# A nanobody against the DNA polymerase subunit beta of Limnochorda pilosa

A tyrosine stands on a beta strand of the target, the DNA polymerase subunit beta of Limnochorda pilosa, directly ahead of a valine and a leucine. Helices and loops bearing both charged and hydrophobic side chains make up much of the surrounding surface. The binder was a 116-residue nanobody with three recognition loops, CDR1, CDR2 and CDR3.

Target sequence: MSDVTMAEHPLSDAILDALERYFRDRPEVSLAFLFGSTARGQARAGSDLDFAILIERDAVDGFDRSQMVWDLMHLCKREDVDLVLLNRASPLMTHRVVRDGYVLFARNTRVLAEFTIRAVQSYVDTRPLRELKHRRLHQRLAAGLRAGRGHPSPTPRTTTASFGNT

Starting nanobody: EVQLQASGGGLVQAGGSLRLSCAASRSTFFSLIVGWYRQAPGKQRELVASIGRLGSADYPDSVKGRFAISRDNAENTVYLQMNSLKPEDTAVYYCNTLRVRPHGFWGQGTQVTVSS

In silico complex, binder last:
Amino acid sequence: MSDVTMAEHPLSDAILDALERYFRDRPEVSLAFLFGSTARGQARAGSDLDFAILIERDAVDGFDRSQMVWDLMHLCKREDVDLVLLNRASPLMTHRVVRDGYVLFARNTRVLAEFTIRAVQSYVDTRPLRELKHRRLHQRLAAGLRAGRGHPSPTPRTTTASFGNT
Amino acid sequence: EVQLQASGGGLVQAGGSLRLSCAASRSTFFSLIVGWYRQAPGKQRELVASIGRLGSADYPDSVKGRFAISRDNAENTVYLQMNSLKPEDTAVYYCNTLRVRPHGFWGQGTQVTVSS
Repeated sequence: MSDVTMAEHPLSDAILDALERYFRDRPEVSLAFLFGSTARGQARAGSDLDFAILIERDAVDGFDRSQMVWDLMHLCKREDVDLVLLNRASPLMTHRVVRDGYVLFARNTRVLAEFTIRAVQSYVDTRPLRELKHRRLHQRLAAGLRAGRGHPSPTPRTTTASFGNT
Repeated sequence: EVQLQASGGGLVQAGGSLRLSCAASRSTFFSLIVGWYRQAPGKQRELVASIGRLGSADYPDSVKGRFAISRDNAENTVYLQMNSLKPEDTAVYYCNTLRVRPHGFWGQGTQVTVSS
């Protein structure tokens, strides 16, 4: 019987150490994540390494995504690297990173906590737009929206306004 | 699924100290950032310390200067040293990676009770 492990990823300890140093040395980087099938432990040979970062607001316009991808390819010794800039990502993409990702680097605990809260809230707030096709007469009161309140747009009468599906 | 397991809680007088341990039951790999969390009755779970792979630690203001997180690479264990404890530190303490899954188990926490 195999042991159940908490989480695994395909990167060696040496590469993880280099990644933490890389992000820490760039003061504009607030958070960095590894996510996607790799982070979920479902990666196969040839799967992309999916990185996501959050950077300081004033650094967004000058951010050289291609340079960072190149740096990550060299640090990880892989060419199958992808990079998401969370500052410009959709609420759905951002939610996936929070749901599935491992935190590779966080500048401080406040930034991580605030980002996580905002990401979940934004996903919940945009849920009615994603579910506009469906309406049910009783959903408004029974959907648990009142229990998990924080949804500023109750106009769509959709089924699922909970945080729980991530 | 095997979670990181917190241990070392107990009853302690205000001003006292306590050391918590965070270990995997068999095969958990501490390759990522590890955090200590706490949850008091009726409150949301909050992060109270984190430590990166290279030993870099961070704390919220409420515990900074009183709590110290450390990592023992040889034992693959993370510790939380809690000093100058206050009654408001009373909570169930958990350890986990900084990835939070909506449906994941946090495992069994360890109760810390600080009496005045």

All structures and binding outcomes here came from computational prediction, and none was measured. Numbering runs sequentially along each chain and follows no antibody scheme. Every replacement was made in the nanobody, and each mutant was built on and compared with the current lead, initially the starting design.

## The three recognition loops

With R53→I in CDR2 and R101→Q in CDR3, the nanobody was predicted to bind less tightly. Both replacements removed a positive charge. Neither the starting design nor the mutant could be placed reliably on the target, so no contact explained the difference.

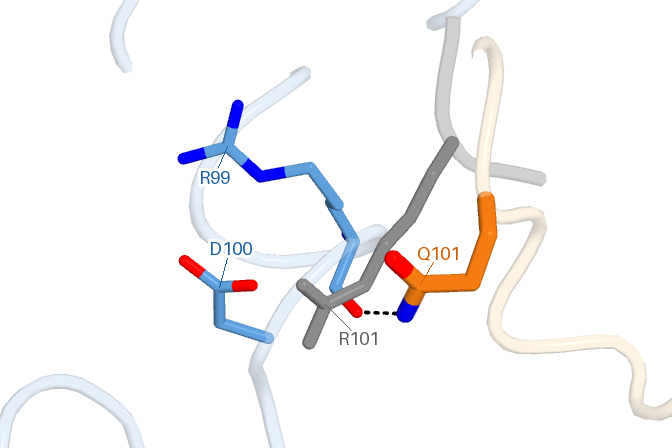
R101→Q near target R99 and D100, with the old binder laid onto the new pose, the old side chain gray, the new one orange and target residues blue. Only one of the repeated predictions is pictured each time, with dashes for its possible hydrogen bonds; the text counts only contacts that most of the models share.

The R53→G, Y59→S mutant looked like a worse binder than the current lead in the prediction. Two large CDR2 side chains gave way to very small residues, but the binding position stayed uncertain and their effects could not be separated.

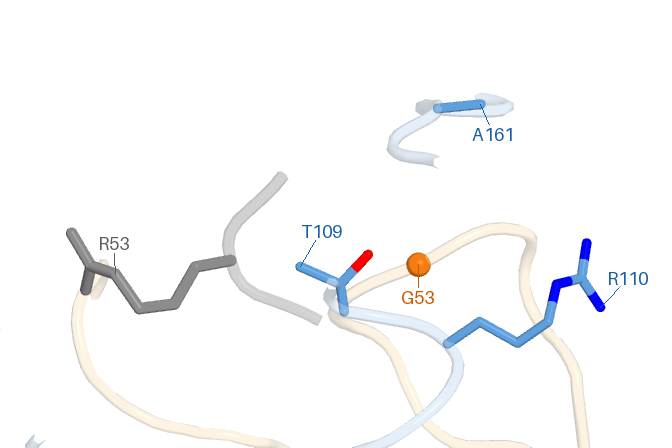
R53→G near target T109 and R110, with the old binder laid onto the new pose.

For P102→G in CDR3, predicted binding went down. Exchanging rigid proline for glycine may have loosened the loop, although there was no dependable model of the complex to support this.

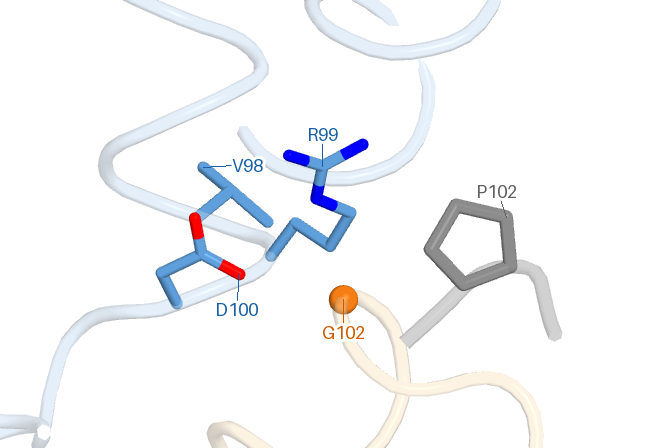
P102→G near target V98, R99 and D100, with the old binder laid onto the new pose.

Should S27→T in CDR1 and R99→Y in CDR3 be made, the prediction ran, recognition would deteriorate. The first added a methyl group and the second traded a charge for an aromatic ring. Their contacts remained unresolved.

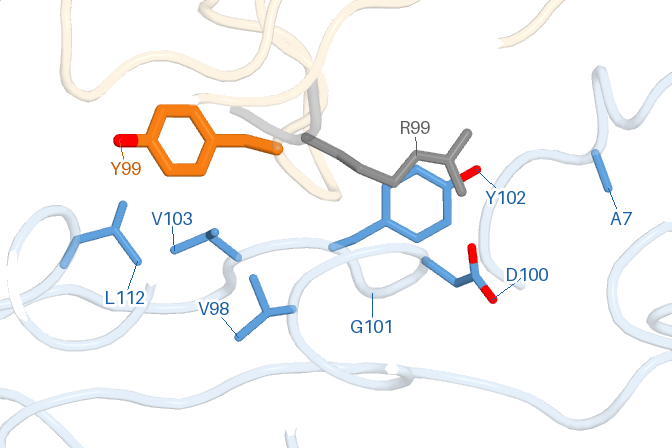
R99→Y near target V98, D100, Y102 and V103.

Between the current lead and the mutant carrying L32→R in CDR1 and R99→L in CDR3, the better predicted binder was the lead. The pair in effect moved a positive charge from one loop to another, again without a trustworthy fit to interpret. The starting design stayed in place.

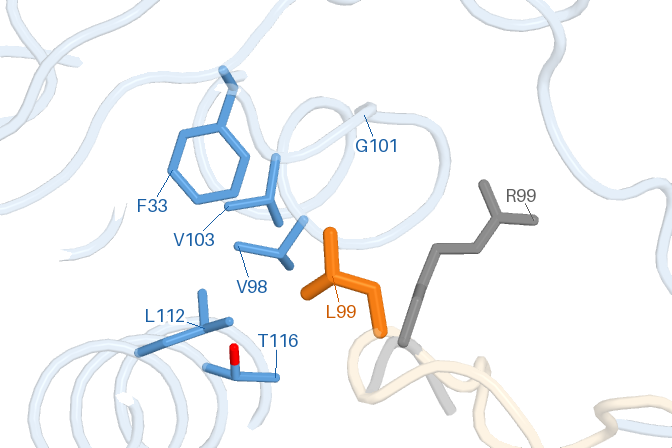
R99→L near target F33, V98, V103 and L112, with the old binder laid onto the new pose.

## CDR2 and CDR3 along the helices and strand

With S56→Y in CDR2, the nanobody appeared to bind more tightly in the model, and it now took up a well-defined position. Where the serine had no assignable partner, the tyrosine rested against R24 on a target helix. An aromatic ring offers a broad face to arginine's long chain and flat charged tip, which may have helped settle the loop. This mutant became the current lead.

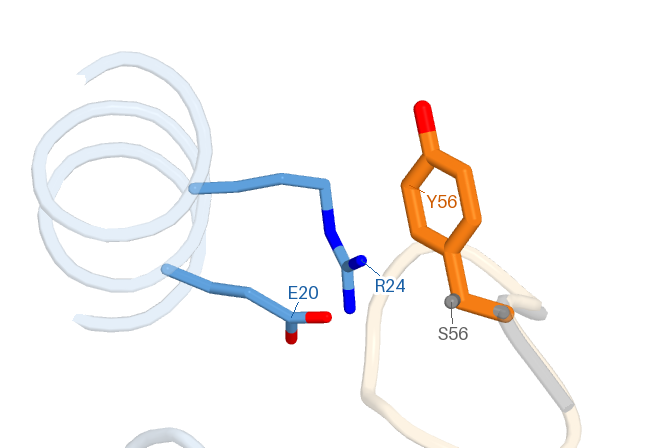
S56→Y with target E20 and R24.

The L98→I mutant, altered in CDR3, looked like a worse binder than the current lead by prediction. The leucine had touched target V103 and L112 while its backbone hydrogen-bonded to the backbone of V103. With isoleucine, the complex was no longer convincingly placed. Both residues are hydrophobic and equal in size, so shape was the likely cause: isoleucine branches next to the backbone and may have crowded that pairing.

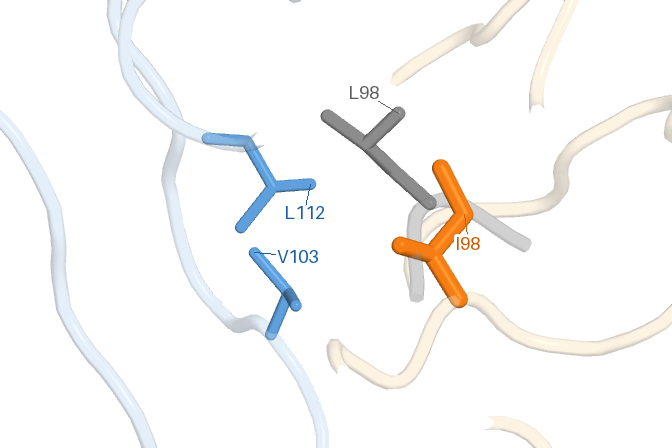
L98→I with target V103 and L112.

When D58→E in CDR2 was combined with L98→I, computed binding fell. Nanobody D58 had sat against target N108 and T109, hydrogen-bonding to both the backbone and side chain of T109 at the start of a helix. The mutant had no reliable binding position. Glutamate might overreach such a close fit, but L98→I had been unfavorable alone, so the role of D58→E stayed open.

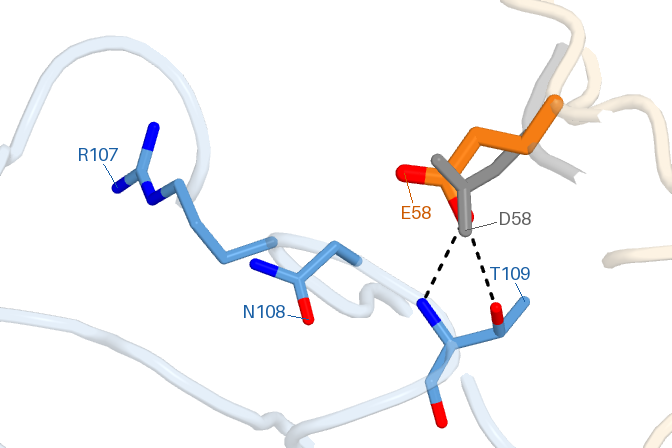
D58→E with target R107, N108 and T109.

Were R53→F made in CDR2, recognition was expected to deteriorate sharply. The arginine had formed salt bridges with target D13 and D17, hydrogen-bonded to the backbone of D13, and lain against D13 and L16. Its own backbone had bonded to target E20. Phenylalanine offers neither charge nor side-chain hydrogen bonds to this acidic helix face, which probably explained why the complex became ill-defined.

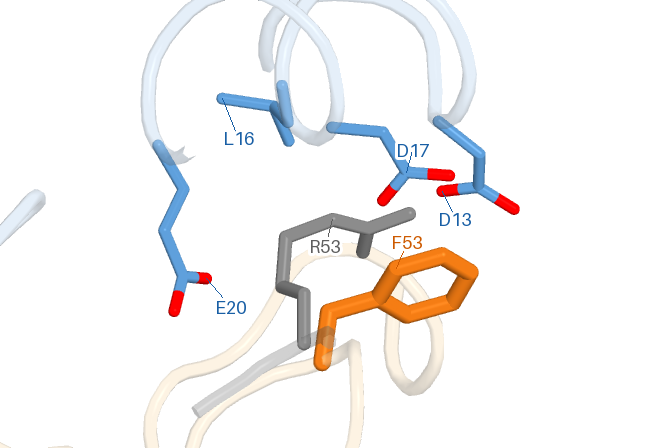
R53→F with target D13, L16, D17 and E20, the mutant laid onto the earlier design's pose.

Of the current lead and the CDR2 mutant L54→F, Y56→F, the lead was by far the better predicted binder. Nanobody L54 had nestled among target D17, E20 and R21, and Y56 had met target R24. The mutant could not be positioned with confidence. A bulkier ring at 54 may have fitted poorly, or the hydroxyl at 56 may have mattered. The S56→Y design remained the lead.

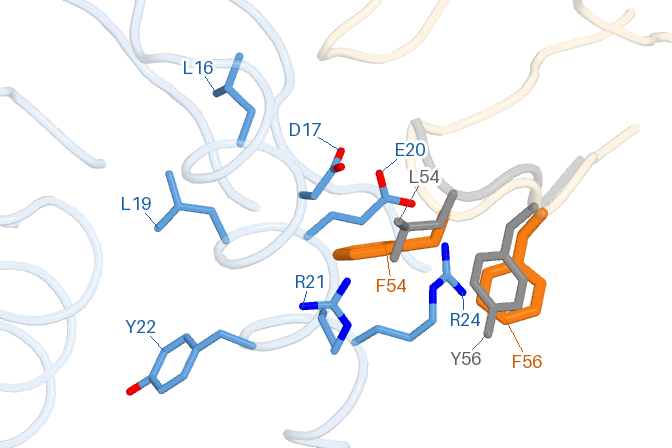
L54→F and Y56→F with target D17, E20, R21 and R24, the mutant laid onto the earlier design's pose.

## The hydrophobic surface and its edges

With L32→F in CDR1 and V100→P in CDR3, the nanobody was modelled to bind far more tightly. The leucine had only grazed target Y102, whereas the phenylalanine lay against target H9, Y102 and L104. The proline kept the valine's contacts with target V98 and T116, added F33 and L112, and made a backbone hydrogen bond to T116.

Both replacements seemed to cover more of a largely hydrophobic surface, and proline may also have stiffened CDR3. Their shares of the gain were unknown, and both were carried into the new lead.

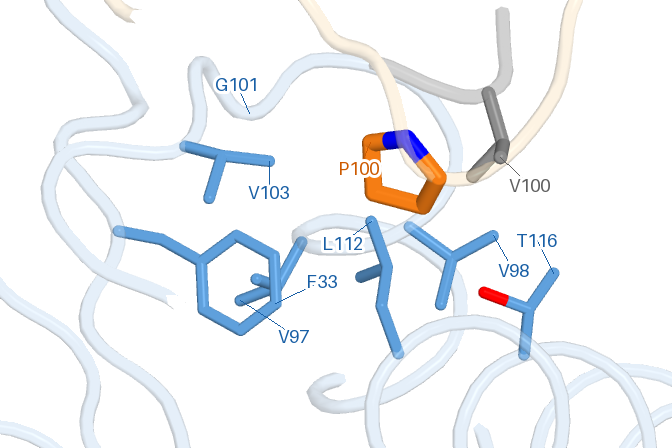
V100→P with target F33, V98, V103, L112 and T116.

The mutant with Y59→V in CDR2 and R101→E in CDR3 looked like a poorer binder than the current lead in the calculation. Position 59 had no lasting contact with the target in either form. Nanobody R101 had stretched across target V98, T116 and V120, while glutamate reached only V98. The shorter, oppositely charged side chain plausibly covered this patch less well, though Y59→V could also have contributed.

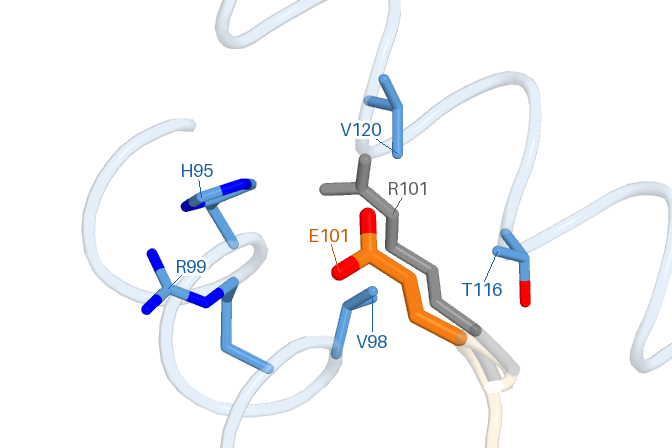
R101→E with target V98, R99, T116 and V120.

For Y59→L alone, predicted binding dropped. Neither residue touched the target consistently, so direct contacts did not explain the result. Elsewhere, nanobody R99 gained a hydrogen bond to target Y102, and nanobody P100 lost its packing against target T116. The tyrosine may have supported the nanobody's own shape in a way that leucine did not.

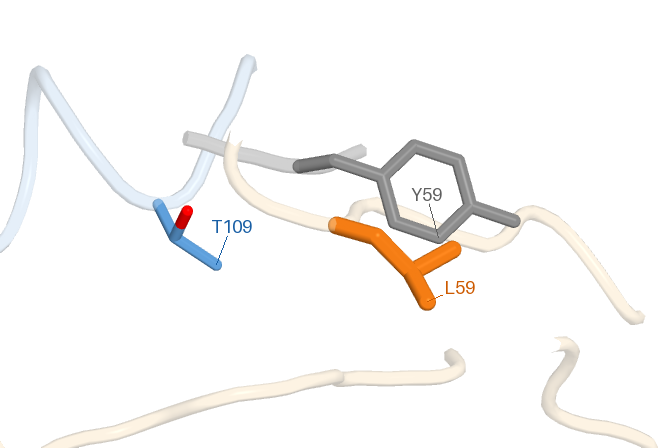
Y59→L with target T109.

## CDR2 and CDR1 around the acidic helix

Should R53→K and D58→S both be made in CDR2, the model indicated, recognition would deteriorate greatly. The arginine had bridged target D13 and D17, and the aspartate had bonded to target T109. The mutant had no settled place on the target. Lysine keeps the charge but lacks arginine's forked hydrogen-bonding tip, while serine is shorter than aspartate and uncharged. Either change could have been responsible.

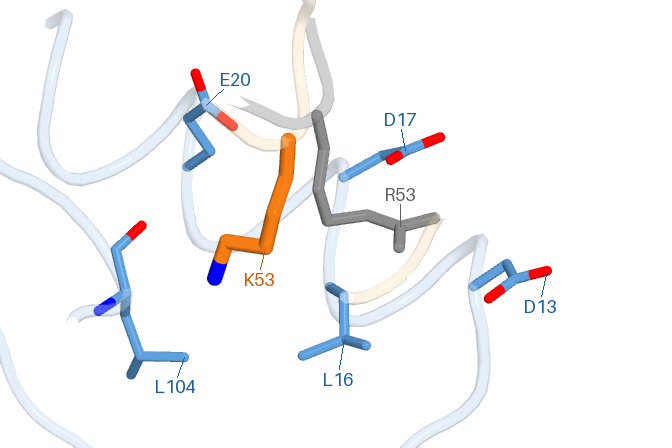
R53→K with target D13, L16, D17 and E20, the mutant laid onto the earlier design's pose.

Between the current lead and the F32→L, R53→K mutant, the prediction strongly favored the lead. The pair removed the CDR1 ring that had met target H9, Y102 and L104, along with the arginine facing the acidic helix, and the binding position again became uncertain. Both lysine mutants had fared much worse, suggesting that charge alone was insufficient at 53, although lysine was never tried by itself.

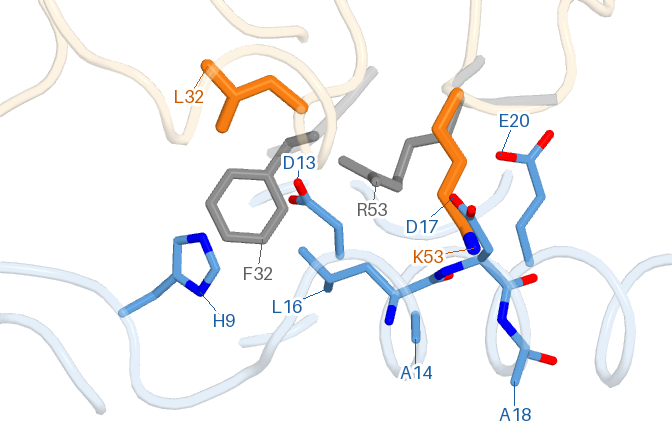
R53→K and F32→L with target H9, D13, L16 and D17, the mutant laid onto the earlier design's pose.

With I33→V in CDR1 and G52→S in CDR2, the nanobody was predicted to bind more tightly. Valine kept the isoleucine's contact with target V103 but gave up the one with target F105. The glycine had scarcely reached target E20, whereas the serine hydrogen-bonded to it. A small hydroxyl donor suits a nearby carboxylate and offered a plausible reason for the gain, though neither replacement was isolated. Both were kept.

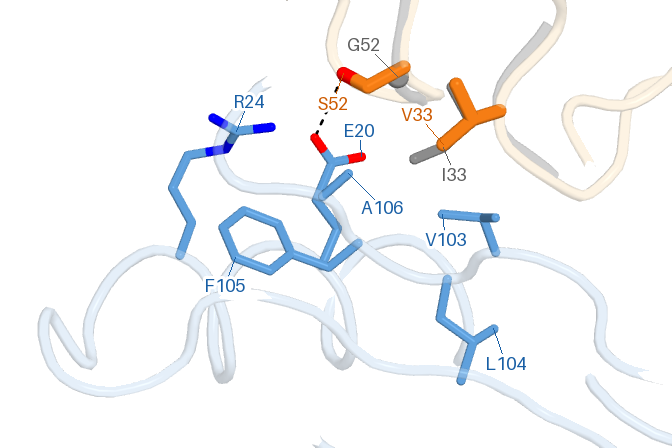
I33→V and G52→S with target E20, V103 and F105.

## The whole interface

That mutant was the best design overall. It carried L32→F, I33→V, G52→S, S56→Y and V100→P, had a confidently modelled interface, and was predicted to bind far better than the starting nanobody.

Final nanobody: EVQLQASGGGLVQAGGSLRLSCAASRSTFFSFVVGWYRQAPGKQRELVASISRLGYADYPDSVKGRFAISRDNAENTVYLQMNSLKPEDTAVYYCNTLRPRPHGFWGQGTQVTVSS

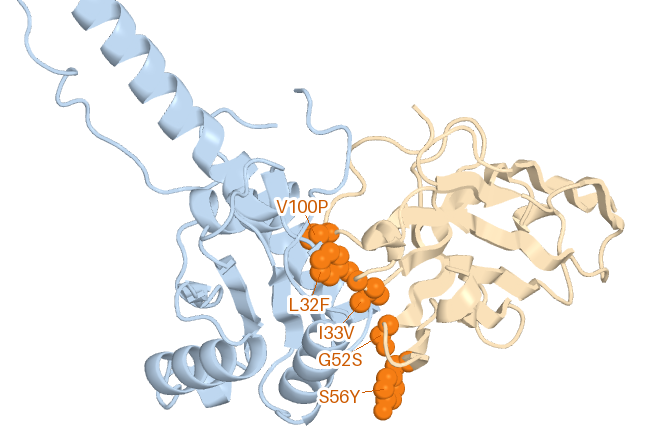
The final complex, with the target pale blue, the nanobody pale orange and the side chains that differ from the start as orange spheres.

Along the target's acidic helix, the predictions favored arginine at nanobody position 53 to engage D13 and D17. They also favored serine at 52 to bond with E20, leucine at 54 against D17, E20 and R21, and tyrosine at 56 against R24. Aspartate at nanobody position 58 supplied hydrogen bonds to target T109.

On the hydrophobic surface, the predictions favored close shape matching. Nanobody F32 ended up against target M6, H9, L16, L34, Y102 and L104, with nanobody V33 on target V103. In CDR3, L98 met target V103 and L112, P100 met target F33, V98, L112 and T116, and the long R101 side chain spanned target V98, T116 and V120.

The clearest things to avoid, each tested alone, were phenylalanine at nanobody position 53, isoleucine at 98 and leucine in place of the non-contacting tyrosine at 59. Glycine at 102 was also disfavored, though only in the starting design. Lysine at 53, phenylalanine at 54 or 56, glutamate or serine at 58, and glutamate at 101 appeared only in unfavorable pairs, so the predictions argued against them less firmly.